The starting design is a 64-residue helical minibinder set against a PAS domain-containing protein from Parvibaculum. Every structure and outcome here is a prediction, and none rests on binding measurements.

Target: MAFDDLLMRISNKALRDVAIHWNEARGQRRMPGWSDISPRAIARHLPLIWSWKYDALADVFIGRLAGEEIVQAFGENLRGKTGEEFFKNRGGEVLLARHRRVVTEPAIYHGQGAVFAHARRIVMGERIILPLAEDGEEGDGILGVTIYNFTDAGDDGGTSREDYAAEKGEFIPL

Starting design: SYKVKDEDIKVLINMLLDNHPYRFTKKDLKRFKELAELYFKGEITEEQKEELKKLIDKYVNQFQ

Backbone model:
Amino acid sequence: MAFDDLLMRISNKALRDVAIHWNEARGQRRMPGWSDISPRAIARHLPLIWSWKYDALADVFIGRLAGEEIVQAFGENLRGKTGEEFFKNRGGEVLLARHRRVVTEPAIYHGQGAVFAHARRIVMGERIILPLAEDGEEGDGILGVTIYNFTDAGDDGGTSREDYAAEKGEFIPL
Amino acid sequence: SYKVKDEDIKVLINMLLDNHPYRFTKKDLKRFKELAELYFKGEITEEQKEELKKLIDKYVNQFQ
């Protein structure tokens, strides 16, 4: 089954723990609703957790929550902001397109490598993005987990792009 | 069992209020909202913060 193969490819325990819970919470459906996600099951990893609501009619993401390490990585909280507002000055068209694929196809996204680049810093890491649907069918949100392994490539930044692997990601269809 | 850390209080307040499979009692919900408001305003006492943390712990641990 494709989900078991995904679990074997996830290297970070927090991502794996949340993916396992998501899979249990969905049962026989393609995806669980946000209301099916247990706070206890993810609270141990809460600093790494983030989530967006998705309004399919408006094609708009609205921030639901972000853990402290997510807030620190972006320098602001996503809660209550639209995806376009939050990513406006961050080159976020790639991220929004990725989120849209996860919630609409639907699919799981798993990526690792250079997960974030800002102000001459390359942040290596791993992320998983999991779709949500309260009715089990039409995606209405996403649940994400990101671990950031800050790599200090120095202040010159000039060689950092050549020394870092790009994020390698895949979509696992549901 | 889960025990709340100070840096997680704000996120857990928001998580517990946004979508509640946890079925707050009416009394606890009223008190939780009052304490949350004081917390966000920076007006919470240490005693009130401990009460807030106990409510967070209770409702995070209610399932599983």
């Amino acid at each position: 089954m494709a989900f078991d193969d995904l679990l074997m490819r996830i290297s970070n325990k927090a991502l794996r723990d949340v993916a396992i819970h998501w899979n249990e919470a969905r049962g026989q459906r393609r995806m669980p609703g946000w209301s099916d996600i247990s706070p206890r099951a993810i609270a141990r990893h809460l600093p790494l957790i983030w989530s967006w609501k998705y309004d399919a009619l408006a094609d708009v993401f609205i921030g639901r929550l972000a853990g402290e390490e997510i807030v620190q990585a972006f320098g602001e909280n996503l809660r209550g902001k639209t995806g376009e507002e939050f990513f406006k000055n961050r080159g976020g068209e790639v991220l929004l397109a990725r989120h849209r694929r996860v919630v609409t196809e639907p699919a799981i996204y798993h990526g690792q490598g250079a997960v974030f680049a800002h102000a001459r810093r390359i942040v290596m890491g791993e992320r998983i993005i999991l779709p949500l649907a309260e009715d089990g069918e039409e995606g209405d949100g996403i649940l994400g987990v990101t671990i950031y392994n800050f790599t200090d490539a120095g202040d010159d930044g000039g060689t950092s792009r050549e020394d870092y692997a790009a994020e390698k990601g895949e979509f696992i269809p549901l | 069992s889960y025990k709340v850390k100070d840096e997680d209080i704000k996120v857990l307040i928001n998580m517990l209020l946004d979508n509640h499979p946890y079925r707050f009692t009416k009394k606890d919900l009223k008190r939780f909202k009052e304490l949350a408001e004081l917390y966000f305003k920076g007006e919470i006492t240490e005693e009130q913060k401990e009460e807030l943390k106990k409510l967070i712990d209770k409702y995070v641990n209610q399932f599983q």

The binder lays its first helix across the target. Binder D8, V11 and L12 meet target L46, while M15 rests against target P39, I42 and L65. Binder N14 and D18 face target R79, and N19 lies beside target W34. Outside this helix, binder Y2 touches target A43, and V60 in the third helix reaches target R40.

Every edit is to the binder, and each trial is compared with the baseline, the best design so far.

## Trial 1: Y2F and V60N

What follows from pairing Y2F with V60N? Predicted binding is greatly reduced. Y2 loses its hydroxyl near target A43, and a polar amide replaces the valine against target R40. The variant cannot be placed reliably, and either edit could be responsible.

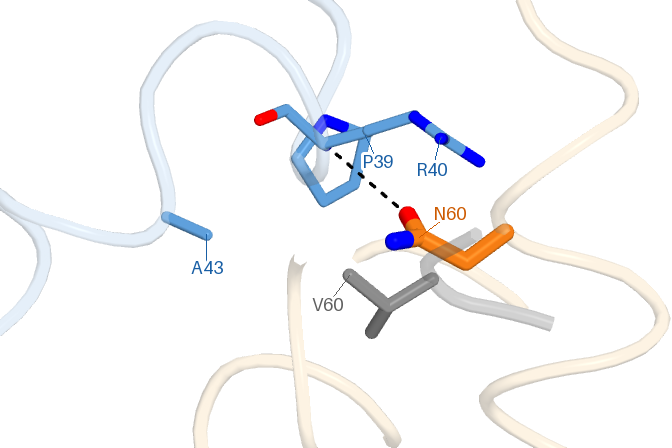
V60N near target P39, R40 and A43, with the old side chain gray, the new one orange and target residues blue. In every panel, a dashed line is a polar contact in that particular model; the text counts only contacts that most of the models share.

## Trial 2: Y2M and Y22T

How do Y2M and Y22T fare together? The variant ranks lower, and its placement is uncertain. Y2 contacts target A43, whereas Y22 has no consistent partner. Losing the ring at position 2 may matter, but this pair cannot establish that.

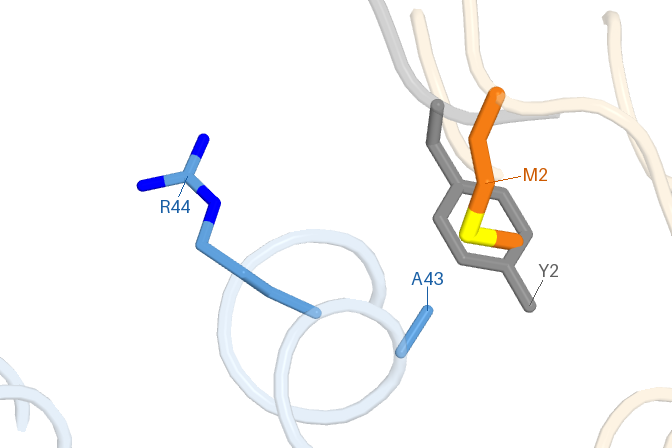
Y2M near target A43 and R44.

## Trial 3: N14P

What does a proline, N14P, do in the first helix? Predicted binding is essentially unchanged. Proline often disrupts helices, yet here it meets target R79 as asparagine does. Binder K10 gains a salt bridge to target E68, and F63 reaches target P39, without net benefit.

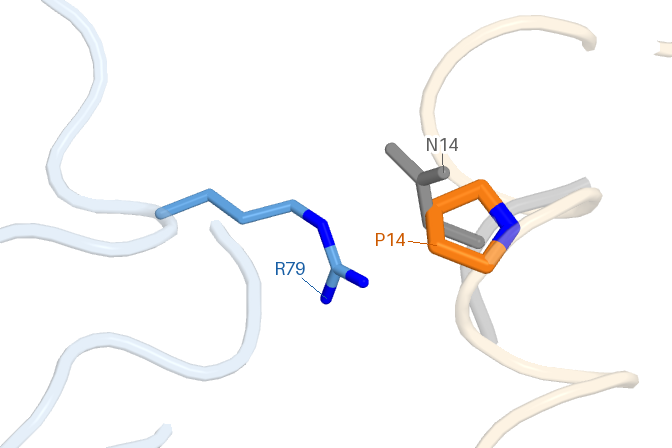
N14P beside target R79.

## Trial 4: D18M

What happens when D18M removes a negative charge? The edit is predicted to destabilize the complex severely. Binder D18 forms a salt bridge with target R79, which methionine cannot replace. That is a plausible cause, although the variant has no dependable binding position to inspect.

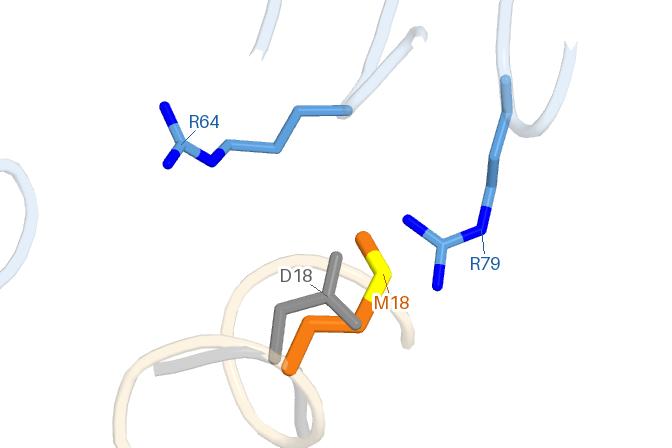
D18M near target R64 and R79, with the variant laid onto the earlier design's pose.

## Trial 5: S1W

How does S1W at the N-terminus compare? Predicted affinity stays about level. Serine only grazes target R40, and tryptophan finds no lasting partner, so the added bulk apparently goes unused.

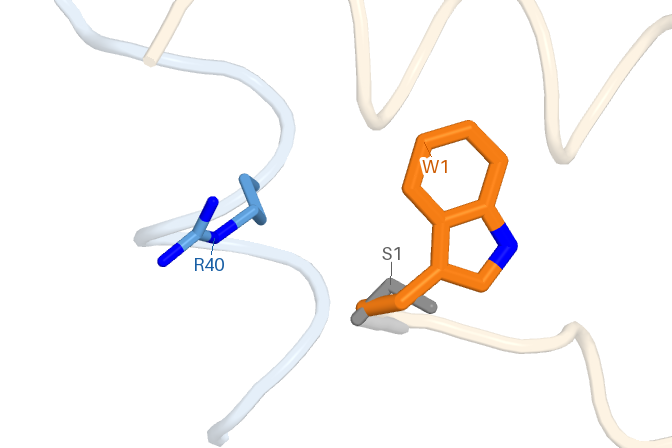
S1W near target R40.

## Trial 6: D8N and V11T

What comes of D8N with V11T? The pair ranks about the same as the baseline. Binder N8 keeps the contact with target L46, while T11 retains target L46 and L65 but loses A66. New contacts elsewhere, including a hydrogen bond from binder N19 to target W34, may compensate.

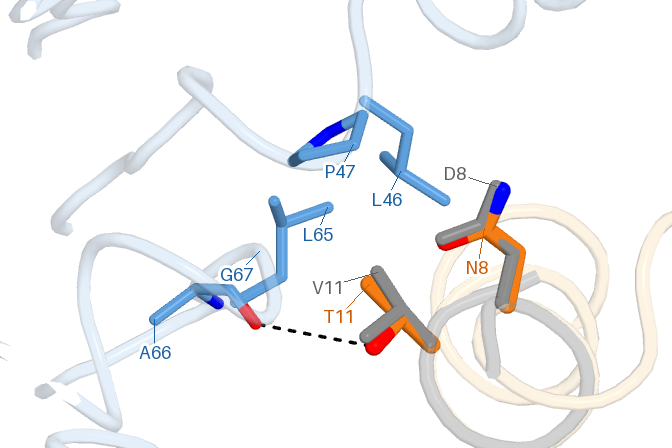
V11T and D8N near target L46, P47, L65, A66 and G67.

## Trial 7: E7K and F63V

What is the effect of E7K with F63V? Predicted affinity increases, and both edits enter the baseline. Binder E7 has no stable partner, but K7 forms a salt bridge with target E68. Position 63 merely shifts from brushing target S38 to brushing R40. The charge reversal is the likelier explanation, though it is not tested alone.

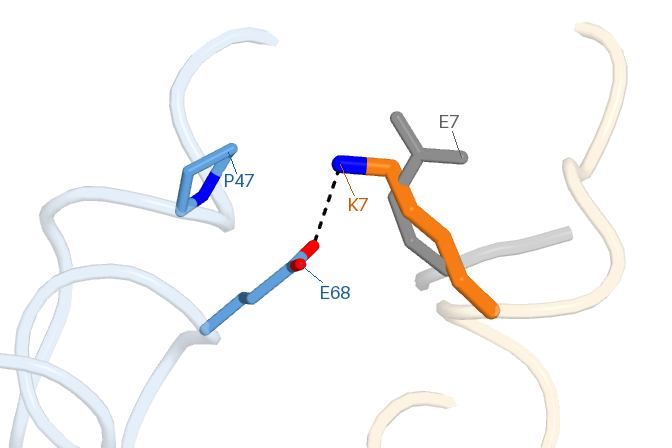
E7K near target P47 and E68.

## Trial 8: V60M

What does the longer side chain of V60M do? It is predicted to stabilize the complex and is carried forward. Valine reaches only target R40, while methionine covers P39 too, and a backbone hydrogen bond to R40 appears. Binder Y2 also gains contact with R40, though Y22 loses a hydrogen bond to the backbone of target S35. The flexible chain seems to suit the nonpolar proline ring and arginine stem.

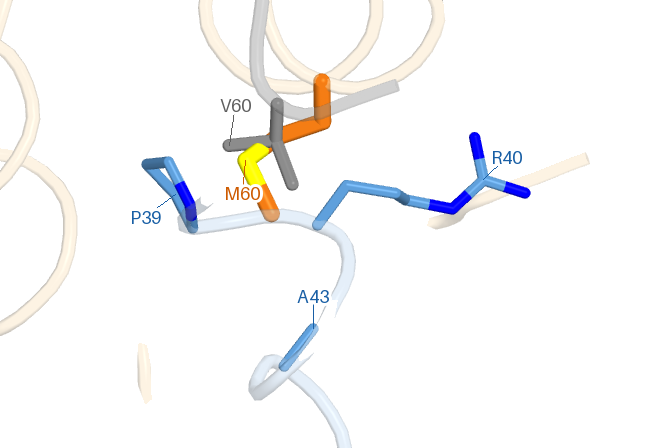
V60M near target P39, R40 and A43.

## Trial 9: D8S

How does the interface respond to D8S? Predicted binding is reduced. Aspartate rests against target L46, while the shorter serine only skims L46 and P47. Since asparagine is tolerated in trial 6, reach probably matters more than charge here.

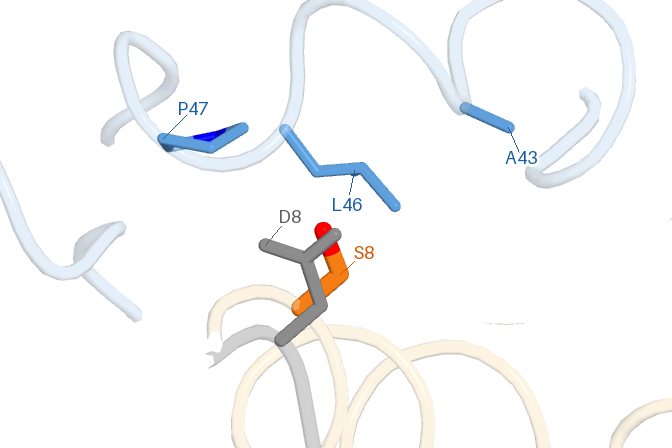
D8S near target A43, L46 and P47.

## Trial 10: N61W

What about N61W in the third helix? The result is a large predicted loss. Binder N61 makes only glancing contact with target R40, and the tryptophan variant settles into no trustworthy arrangement. Crowding is possible, but the contacts do not explain the drop.

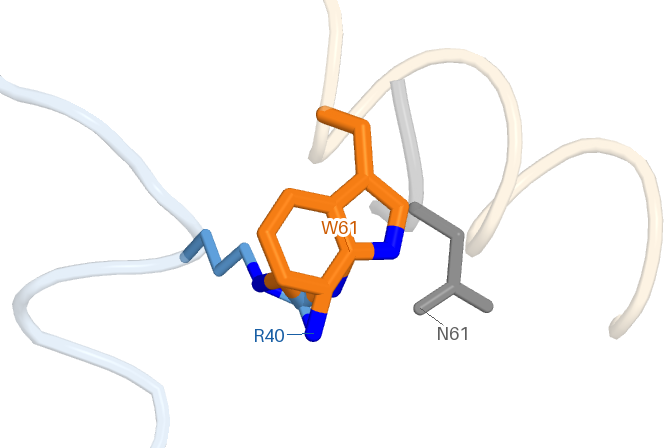
N61W near target R40.

## Trial 11: M15I and H20Q

Where does M15I with H20Q rank? It falls far below the baseline. Binder M15 spans target W34, P39, I42 and L65, whereas isoleucine keeps only P39 and L65. Binder V11 also loses L65, and position 20 stays marginal near target S35. The shorter, branched isoleucine probably fills this hydrophobic patch poorly, though H20Q may contribute.

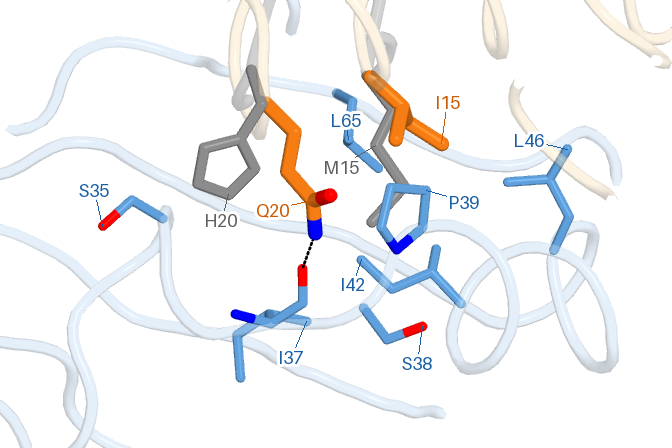
M15I and H20Q near target S35, I37, S38, P39, I42, L46 and L65.

## Trial 12: L12F and Y59F

What do two phenylalanines, L12F and Y59F, bring? Predicted affinity decreases sharply. In the baseline, L12 lies against target L46, and Y59 just brushes target P39. With no credible placement for the variant, too much bulk at 12 and a missing hydroxyl at 59 both remain possible causes.

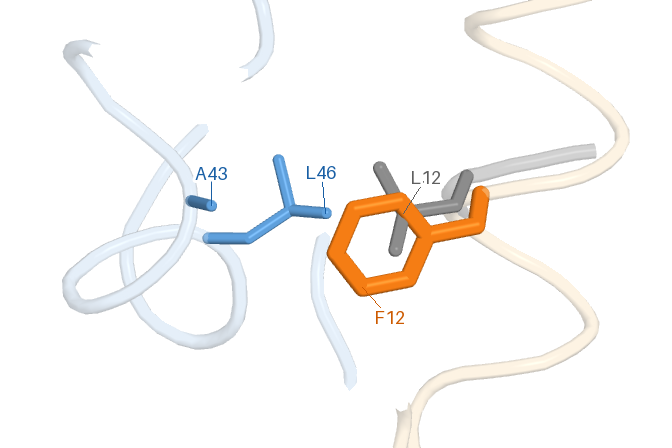
L12F near target A43 and L46.

## Trial 13: Y2P and M60S

How does Y2P combine with M60S? Predicted binding is much reduced, and the model cannot position the binder with confidence. Binder Y2 and M60 together cover target P39, R40 and A43. Shrinking both probably strips that cover, although their shares cannot be separated.

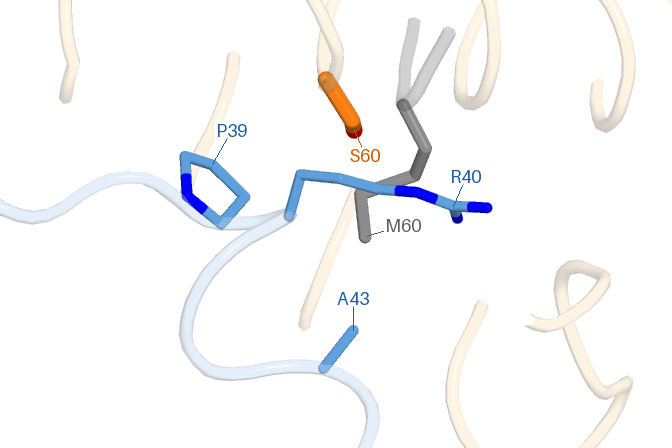
M60S near target P39, R40 and A43.

## Trial 14: N14Y

What changes with the aromatic ring of N14Y? Predicted binding is improved, and Y14 joins the baseline. Tyrosine keeps asparagine's contact and hydrogen bond with target R79 and also reaches target L65, which binder M15 gives up. Binder K7 also nestles against target E68. Tyrosine's broad ring and hydroxyl appear well matched to an adjacent leucine and arginine.

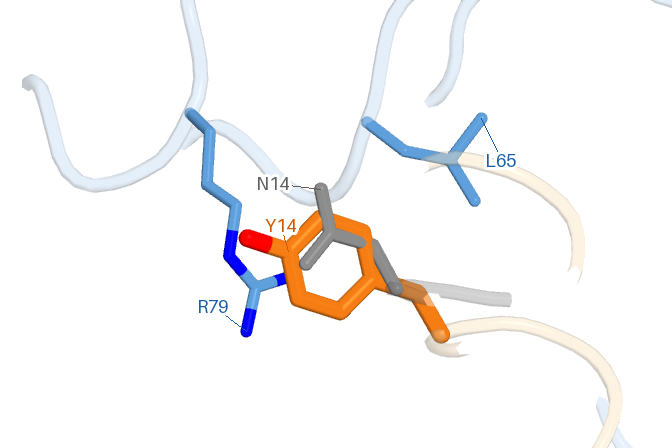
N14Y beside target L65 and R79.

## Trial 15: N61E and V63S

What results from N61E with V63S? The pair brings a predicted loss. Binder E61 turns a faint contact with target R40 into a salt bridge, and D18 pairs with target R79, while position 63 stays unengaged. However, Y2 loses R40, and D18 loses a hydrogen bond to target W34. These losses may outweigh the new charge pairs.

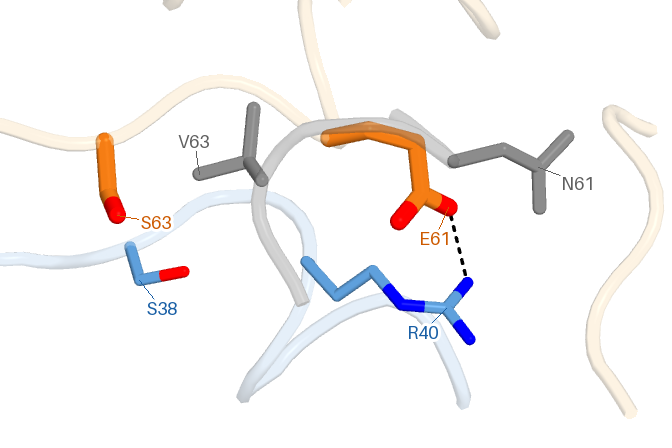
N61E and V63S near target S38 and R40.

## Trial 16: H20F and V63F

How do H20F and V63F act together? They give a predicted gain, and both are kept. Histidine only skirts target S35 and I37 through P39, whereas F20 sits against P39. Position 63, restored to phenylalanine, goes from no regular partner to meeting target P39 and R40. Binder N19 loses a hydrogen bond to the backbone of target I37. Enclosing the proline with rings plausibly helps, but neither edit can be credited alone.

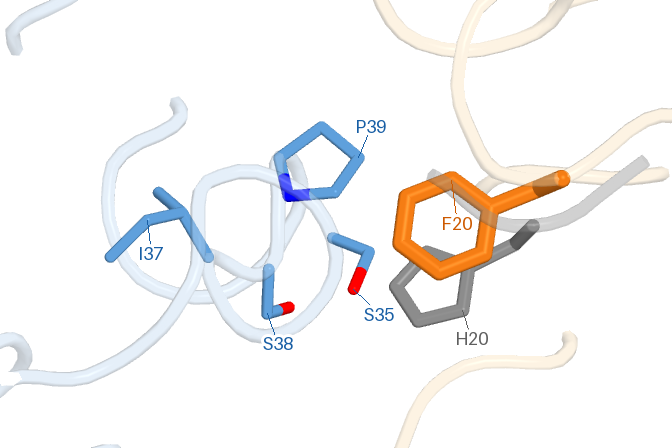
H20F near target S35, I37, S38 and P39.

## The resulting design

The best design is the variant from trial 16, which differs from the start by E7K, N14Y, H20F and V60M. It ranks far higher than the start, and its interface is predicted with confidence.

Final design: SYKVKDKDIKVLIYMLLDNFPYRFTKKDLKRFKELAELYFKGEITEEQKEELKKLIDKYMNQFQ

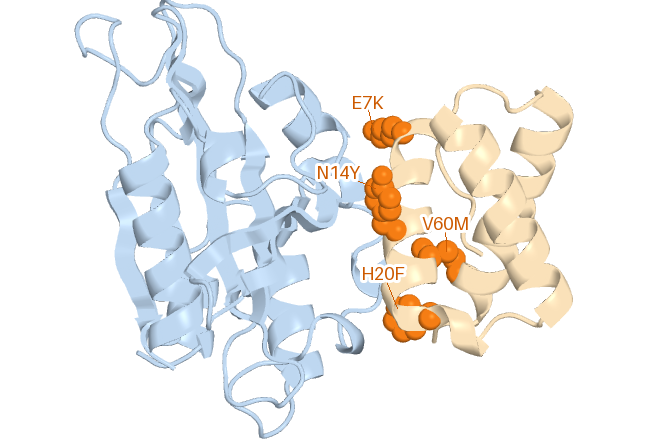
The whole final complex, with the target pale blue, the binder pale orange and side chains that differ from the start as orange spheres.

## What this target wants

The predictions favor nonpolar cover around target P39 and R40, supplied by methionines at binder 15 and 60, phenylalanines at 20 and 63, and tyrosine at 2. Binder M15 also reaches target W34, whose backbone forms a hydrogen bond with N19.

Along the first helix, they favor an aspartate-sized residue at 8 and leucine at 12 against target L46, valine or possibly threonine at 11 against L65, and tyrosine at 14 spanning L65 and R79. Lysine at 7 appears to suit target E68. Aspartate at 18 is worth keeping, although it is not among the final design's steady contacts.

The predictions disfavor serine at binder 8, methionine at 18 and tryptophan at 61. Paired edits also suggest caution about replacing Y2, enlarging L12, branching at 15 or putting small polar residues at 60. An added salt bridge to target R40 does not by itself ensure a predicted gain.